Engineer: The target is an immunoglobulin-like domain-containing protein from Priestia koreensis: MHKLKLFFGLSIICVAMLTGCQQSANGRLDEKSDQQSIPSSMDNVSIKMKKSIYSVSSDHIGVTIKNNSNEVIIANNQAHFEQNIKGTWYNVPLEEPKKQTAEGHILPPKSSNDQQYSFKYVKTSLTAGKYRVVFSYAYDNKKYKVAAPFKLVK

The starting minibinder is: DEEIIKKYDKLLDDVEKILKKLDPEVEIIKKKIIQKYKNLDGEDYLLYTFILTAKNKKGEEFIIRFFYPKKINQ

In silico complex, binder last:
Amino acid sequence: MHKLKLFFGLSIICVAMLTGCQQSANGRLDEKSDQQSIPSSMDNVSIKMKKSIYSVSSDHIGVTIKNNSNEVIIANNQAHFEQNIKGTWYNVPLEEPKKQTAEGHILPPKSSNDQQYSFKYVKTSLTAGKYRVVFSYAYDNKKYKVAAPFKLVK
Amino acid sequence: DEEIIKKYDKLLDDVEKILKKLDPEVEIIKKKIIQKYKNLDGEDYLLYTFILTAKNKKGEEFIIRFFYPKKINQ
């Protein structure tokens, strides 16, 4: 069994962004998101936070992802976090993944799916501020993103 | 049980179609269904896990999973 560096088709954008500058001086975020405007709904897929506010010490966040379409959605198990700093979205760096097989999952047609995403592998200390979780998925023959905002507070 | 397996086996075929649209060179290695009894919050379930294993054009394996919990009548 080989180590996967990329989820097939579902995580290419996220992996490319994460392979940029991995070192942030003084814990600052240096890598801008490659897509600043990401809707919360696209092609009948939507994402919503279970809570809009979490503590900076939280272990994870929760979301509900709805597939309101008549088609299967293929999704990456691993989400991506971004922080808004002065109106610009920046990637939150993650530690390099341990060697393991890349995994995805299915959102069946007309389904509602609850998921949790962990902060465990975030490289920098999380600071209070404005964040979003970015969910990447495949639908038909294209790749898409939706994102949901949340805040971290002390 | 056979109706659930037939329904979600079709779902894995649809997943295969999407994977091949994204990468025509994808290799589907196997499709597998696992059934396991679980007790969650005092209720008994038969958990179906549908697994598709594939290999991308770089030769890297990846897995797509789907879970379906069926509540067991008492």

Analyst: Every structure and binding outcome here is a prediction from modelled complexes, not a measurement.

Engineer: Which way does binding move if we swap the binder's Val15 to Ile?

Analyst: Sharply downward, the prediction says. Val15, in the first helix, rests against the target's Ile74 and Ile106, and with isoleucine no reliable complex emerges. Both side chains are hydrophobic, so the likely problem is too little room for an extra carbon.

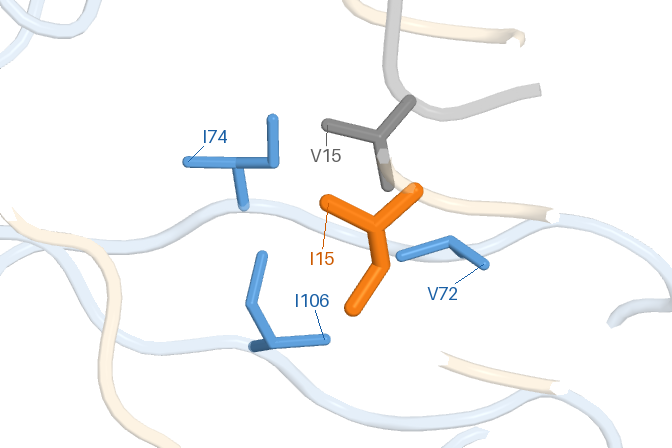
Val15 to Ile near target Val72, Ile74 and Ile106, with the old side chain gray, the new one orange and target residues blue. Only one of the repeated predictions is pictured each time, with dashes for its possible hydrogen bonds; only those that persist from model to model count as bonds in the text.

Engineer: Should we expect an improvement from Phe62 to His?

Analyst: No, expect no meaningful change. Phe62, on the binder's third strand, leans on the target's Ala102. The more polar histidine finds no lasting partner and the binder docks differently, which suggests the phenylalanine contact is dispensable.

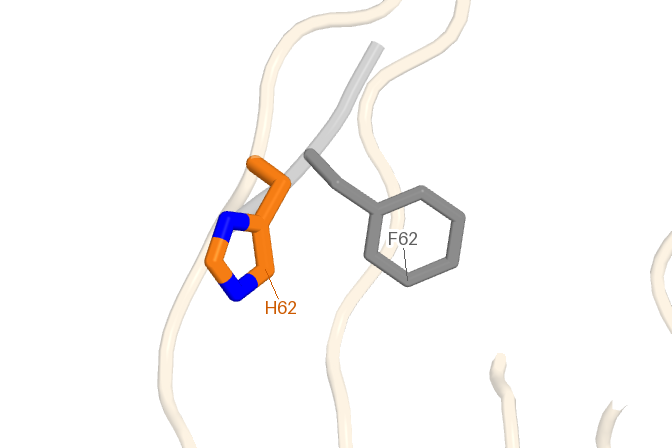
Phe62 to His, with the old binder overlaid on the new pose.

Engineer: True or false: the Lys21 to Glu design binds less tightly than the running best.

Analyst: True, as predicted. Lys21, in the first helix, forms a salt bridge with the target's Asp140 and touches Asn141. The variant has no dependable pose, plausibly because glutamate turns that attraction into repulsion.

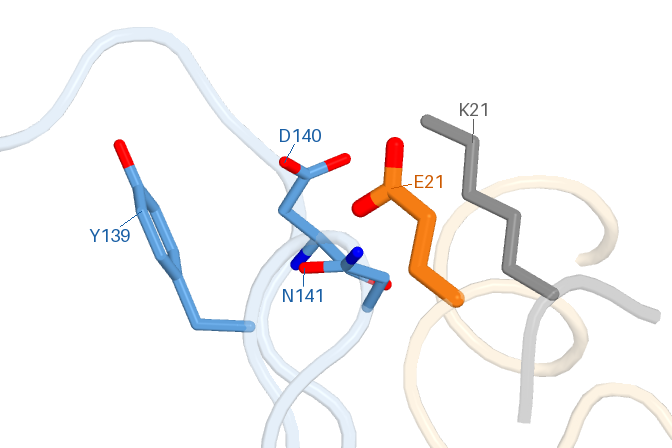
Lys21 to Glu, overlaid on the earlier pose beside target Tyr139, Asp140 and Asn141.

Engineer: Would Asn56 to Arg together with Glu60 to Asp leave binding unaffected?

Analyst: No, predicted binding drops steeply, and the complex becomes uncertain. These residues, on the binder's second and third strands, have no stable contact with the target to begin with. The contacts don't explain the loss, and neither swap can be singled out.

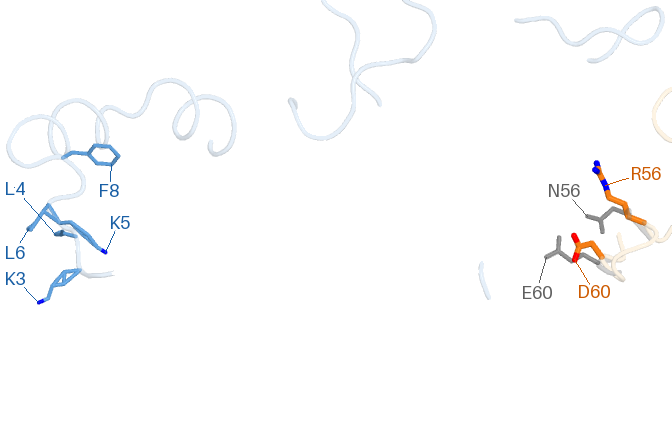
Asn56 to Arg and Glu60 to Asp, with target Lys3, Leu4, Lys5, Leu6 and Phe8.

Engineer: Would I regret ordering Arg65 to Glu?

Analyst: Probably; computed binding gets worse. Arg65, on the third strand, makes backbone hydrogen bonds with the target's Gly104 and Ile106 and a salt bridge with Glu103. Glutamate could keep the backbone bonds, but would face a like charge, which may be why no clear pose forms.

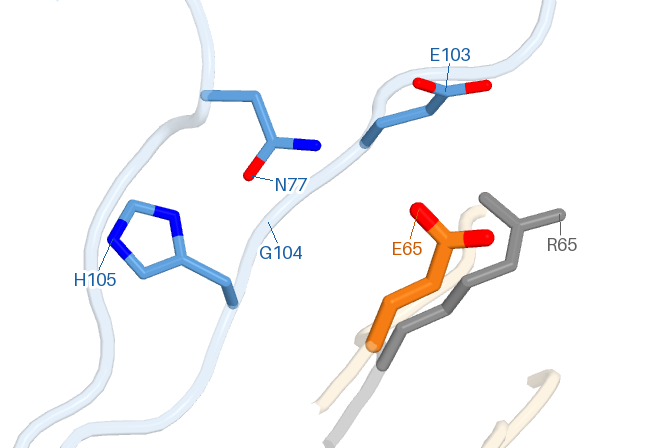
Arg65 to Glu near target Asn77, Glu103, Gly104 and His105.

Engineer: In which direction does Leu22 to Gly take binding?

Analyst: Far downward in the model. Leu22, late in the first helix, nestles against the target's Phe8, Asn141, Lys142 and Lys143. Glycine removes that side chain and tends to loosen helices, and either effect could account for the lack of a convincing complex.

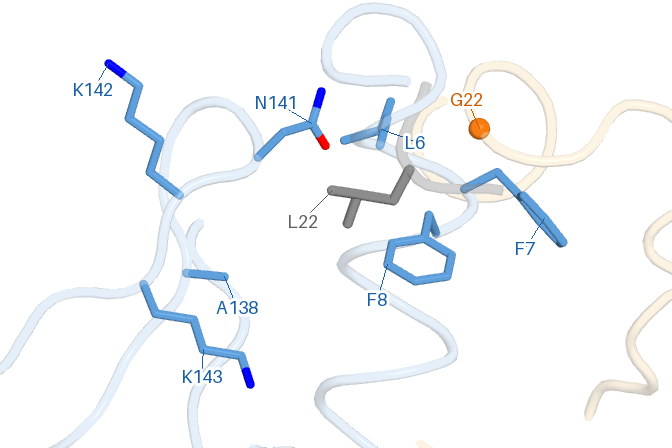
Leu22 to Gly near target Phe8, Ala138, Asn141, Lys142 and Lys143.

Engineer: If we introduce Glu61 to Thr, should the binder improve?

Analyst: No, expect about the same binding. On the third strand, either residue only grazes the target's Thr101 and Ala102. The pose moves, but the negative charge seems to contribute little.

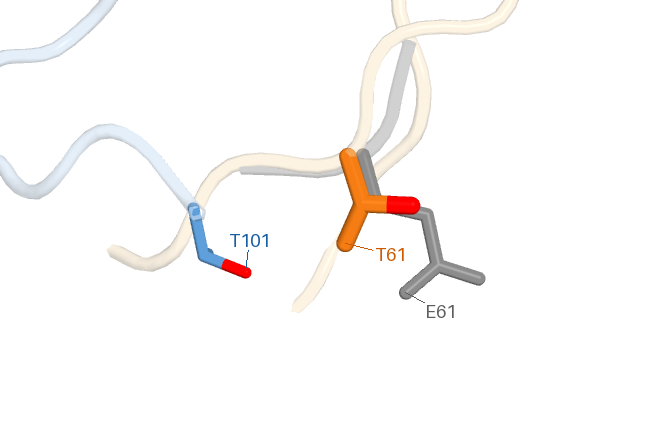
Glu61 to Thr by target Thr101, with the old binder overlaid on the new pose.

Engineer: True or false: Arg65 to Pro weakens binding relative to the running best.

Analyst: True, and the predicted loss is large, with no trustworthy pose. Proline gives up the salt bridge to the target's Glu103 and also lacks the backbone NH used in strand pairing. That added damage may explain why it fares worse than glutamate.

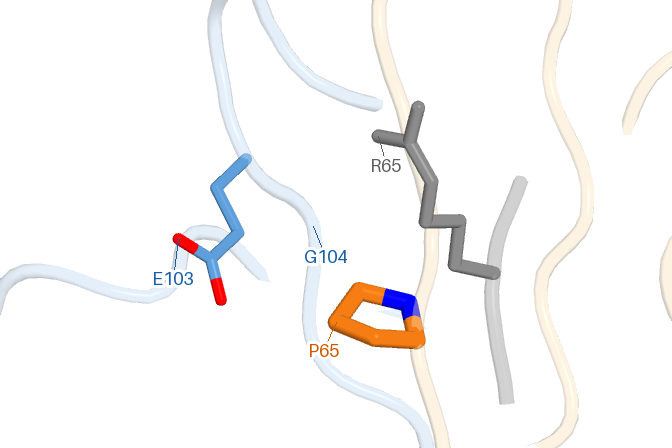
Arg65 to Pro near target Glu103 and Gly104.

Engineer: Is binding unaffected by Ile18 to Asn combined with Phe62 to Leu?

Analyst: Yes, essentially, in the prediction. Ile18, in the first helix, lies against the target's Val72, Ile74 and Asp140, whereas asparagine hydrogen-bonds to the Val72 backbone. Leu62 keeps the contact with target Ala102 and adds Ile12 and Ile13. As the pose shifts, the binder's Lys21 loses its salt bridge and Glu61 gains a backbone bond to target Gln100. Gains and losses may cancel.

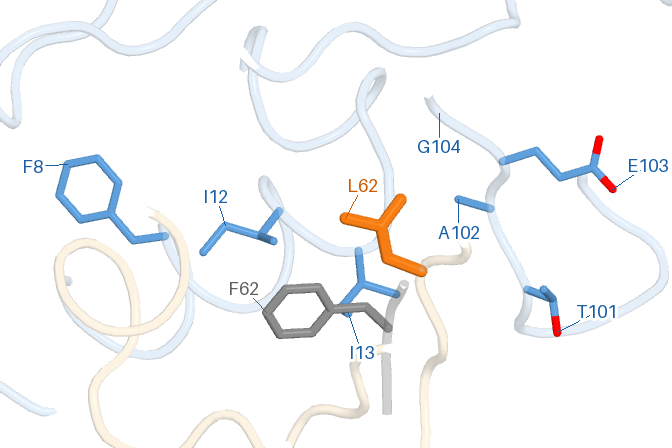
Phe62 to Leu near target Phe8, Ile12, Ile13 and Ala102.

Engineer: Is Glu61 to Gln a swap I'd regret?

Analyst: Not really; modelled binding is about level. The pose shifts, and glutamine merely brushes the target's Thr101 and Ala102, as glutamate does. Again the charge looks unimportant, and the starting design remains the running best.

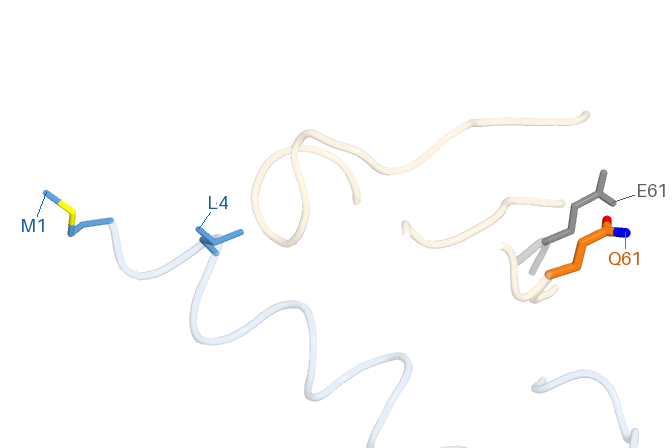
Glu61 to Gln with target Met1 and Leu4.

Engineer: Which way does Asp23 to Pro send binding?

Analyst: Downward, by the prediction. Asp23 sits in the loop after the first helix and touches the target's Phe8. With proline the docking is uncertain. Its rigid ring may distort the helix exit, though the contacts alone can't settle that.

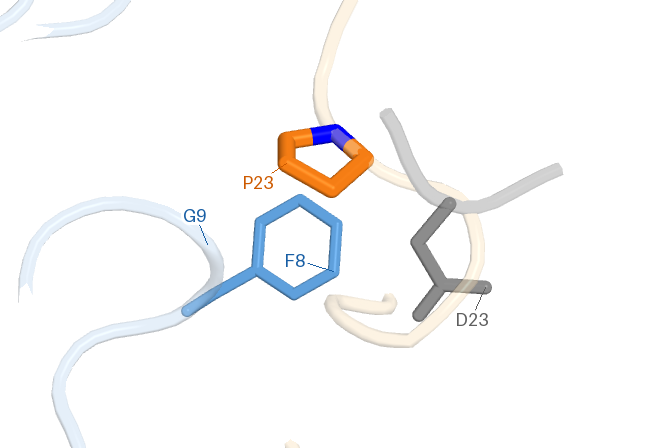
Asp23 to Pro, overlaid on the earlier pose beside target Phe8 and Gly9.

Engineer: Should we expect better binding from Val15 to Tyr plus Asp23 to Asn?

Analyst: No, expect a severe decline. No reliable pose remains to preserve Val15's contacts with the target's Ile74 and Ile106, or Asp23's with Phe8. Crowding by tyrosine would fit the isoleucine result, but the loop swap could contribute too.

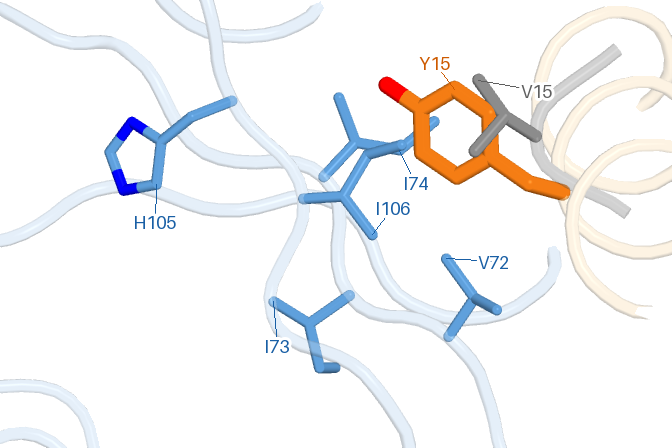
Val15 to Tyr, overlaid on the earlier pose near target Val72, Ile74 and Ile106.

Engineer: True or false: the Phe62 to Gln design binds less tightly than the running best.

Analyst: False; it is predicted to bind more tightly and becomes the running best. Position 62 trades the target's Ala102 for Leu6 and Phe7 as the binder shifts. On the helix, Ile18 gains target Tyr139, Lys21 settles against Asp140, and Leu22 exchanges Lys142 for Ala138. The binder's Ile63 and Ile64 lose their hold on target Gly104. The new seating may be the benefit, though the contacts don't reveal why glutamine helps and histidine doesn't.

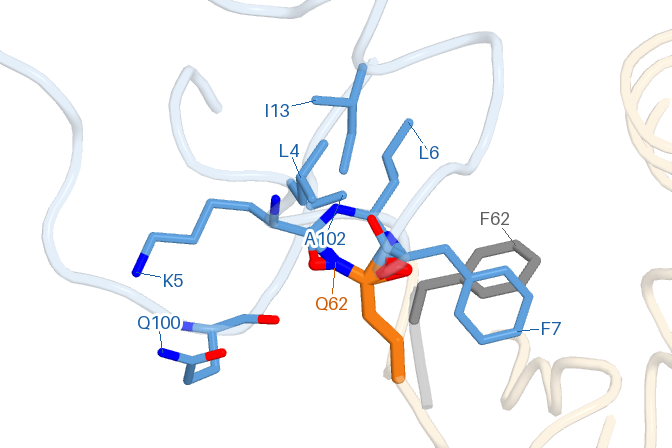
Phe62 to Gln near target Leu6, Phe7 and Ala102, with the old binder overlaid on the new pose.

Engineer: On that design, would Ile18 to Leu with Phe67 to Tyr leave binding unchanged?

Analyst: No, computed binding rises, and both swaps carry forward. Leu18 keeps the target's Val72, Ile74, Ala138 and Tyr139 and also reaches Ile73 and Asp140, perhaps because its branch lies farther from the backbone. On the third strand, Tyr67 retains phenylalanine's packing against target Asn77, Glu103 and His105 and its backbone bonds to Gly104 and Ile106. It adds a hydrogen bond to Glu103, a natural partner for its hydroxyl. The binder's Gln62 lets go of target Leu6. Either swap, or both, could supply the gain.

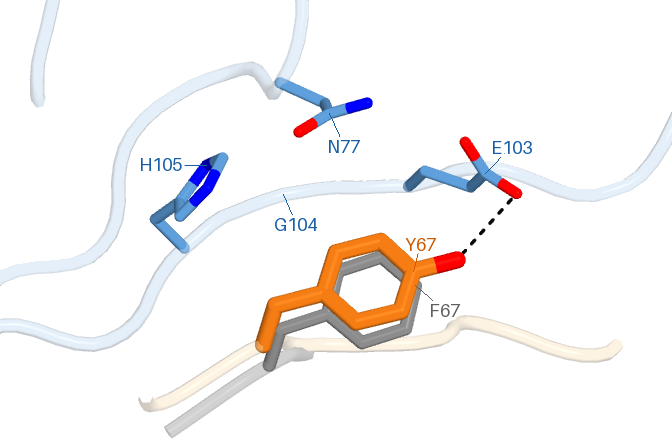
Phe67 to Tyr near target Asn77, Glu103, Gly104 and His105.

Engineer: Would I regret ordering Phe66 to Leu?

Analyst: No, predicted binding improves, making this the running best. Both residues reach from the third strand to the target's Ile74, Gly104 and Ile106. The binder's Leu11 even loses target Val72, and Ile64 loses its packing against Ala102. No added contact explains the gain, but the smaller, more flexible leucine may fit this hydrophobic patch more comfortably.

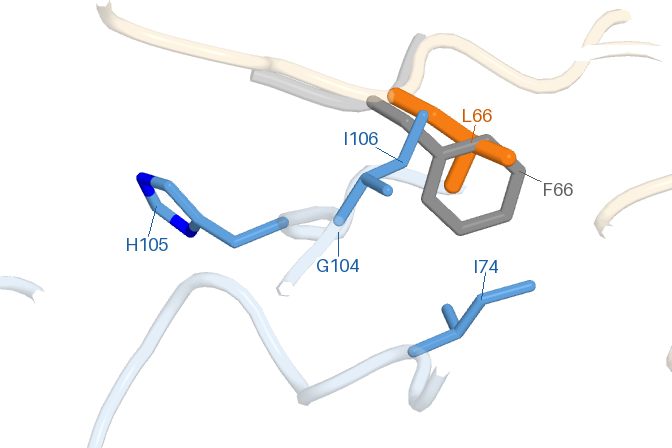
Phe66 to Leu near target Ile74, Gly104, His105 and Ile106.

Engineer: Does Ile64 to Leu move binding up or down?

Analyst: Neither, to any meaningful degree, in the model. This third-strand residue now only skims the target's Ala102, and leucine adds just a glancing contact with Ile13. Branching seems to matter little at the fringe, so Ile64 stays.

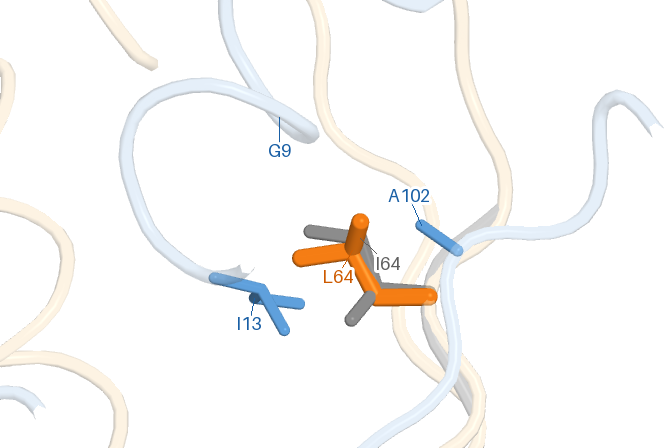
Ile64 to Leu near target Gly9, Ile13 and Ala102, with the old binder overlaid on the new pose.

Engineer: If we introduce Asp14 to Met, should we expect an improvement?

Analyst: No, expect a large decline. Both residues touch the target's Val72 from the first helix, but the pose shifts and the binder's Leu18 loses Val72, Ile73 and Ala138. The binder's Asn39 and Leu40 gain target Gln116, and Leu40 also His60, apparently without compensating. The longer methionine may push the helix out of place.

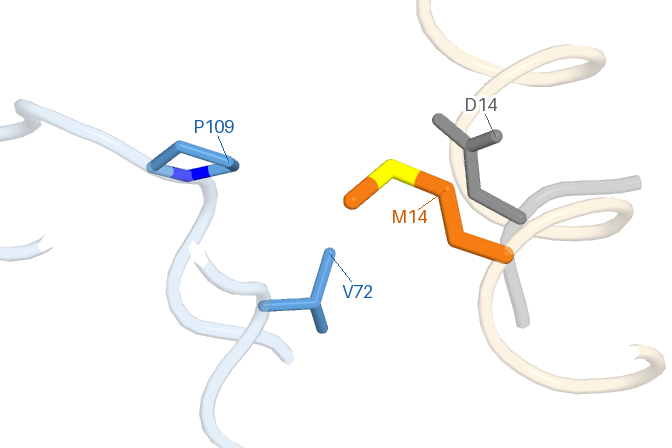
Asp14 to Met near target Val72 and Pro109, with the old binder overlaid on the new pose.

Engineer: True or false: Ile63 to Pro binds less tightly than the running best.

Analyst: True, far less tightly by prediction. Ile63 lies against the target's Thr101 and pairs with the Ala102 backbone, while proline hardly reaches Ala102. The binder shifts toward target His60 and Gln116, and its Leu18 loses Ile73, Ala138 and Tyr139. Breaking the strand pairing seems to unseat the helix too.

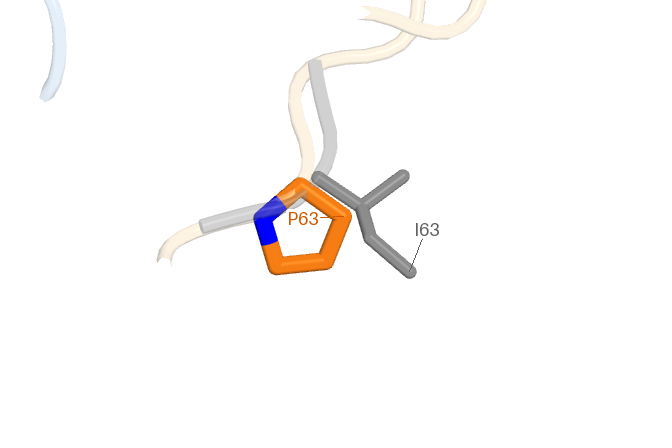
Ile63 to Pro, with the old binder overlaid on the new pose.

Engineer: Would Lys55 to Arg leave binding unaffected?

Analyst: Yes, essentially no change is predicted. This second-strand swap keeps the positive charge, and neither residue engages the target consistently. Lys55 stays.

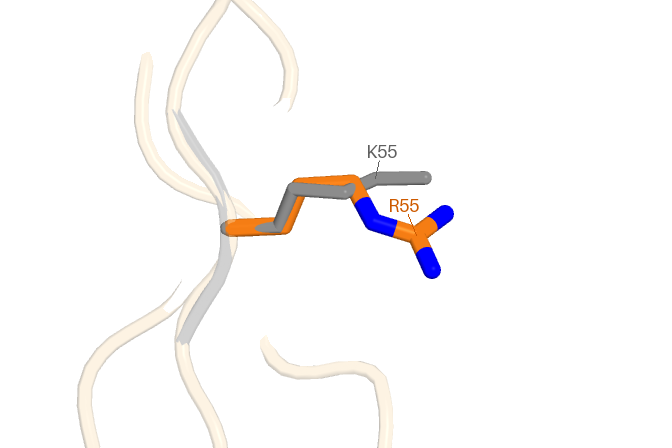
Lys55 to Arg, with the old binder overlaid on the new pose.

Engineer: Which design is best overall?

Analyst: The one carrying Ile18 to Leu, Phe62 to Gln, Phe66 to Leu and Phe67 to Tyr. It is predicted to bind far better than the start, with a confidently modelled interface: DEEIIKKYDKLLDDVEKLLKKLDPEVEIIKKKIIQKYKNLDGEDYLLYTFILTAKNKKGEEQIIRLYYPKKINQ

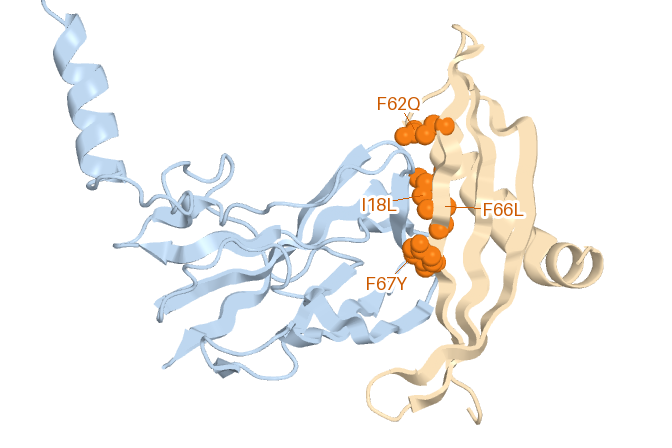
The final complex, with the target pale blue, the binder pale orange and the changed side chains as orange spheres.

Engineer: So what does this target want from a binder?

Analyst: The predictions favor a strand paired with the target's Ala102 to Ile106 stretch, beside a helix covering its hydrophobic surface. Binder residues 63, 65 and 67 supply the backbone bonds. Leucine at 66 suits target Ile74 and Ile106, and tyrosine at 67 offers a hydrogen bond to Glu103, although it only appears together with Leu18. Glutamine is favored at 62, possibly for the pose it allows.

On the binder's helix, the predictions favor aliphatic side chains: Leu11 and a small Val15 against target Ile106, Leu19 against Ile74, Leu18 between Val72 and Tyr139, and Leu22 by Ala138 and Asn141. Binder Lys21 complements target Asp140, while binder Asp41 and Lys71 add polar links to Gln116 and Asp114.

Binder positions 55, 61 and 64 tolerate the swaps tried. The predictions argue against proline at 23, 63 or 65, glutamate at 21 or 65, glycine at 22, extra bulk at 14 or 15, and Arg56 combined with Asp60.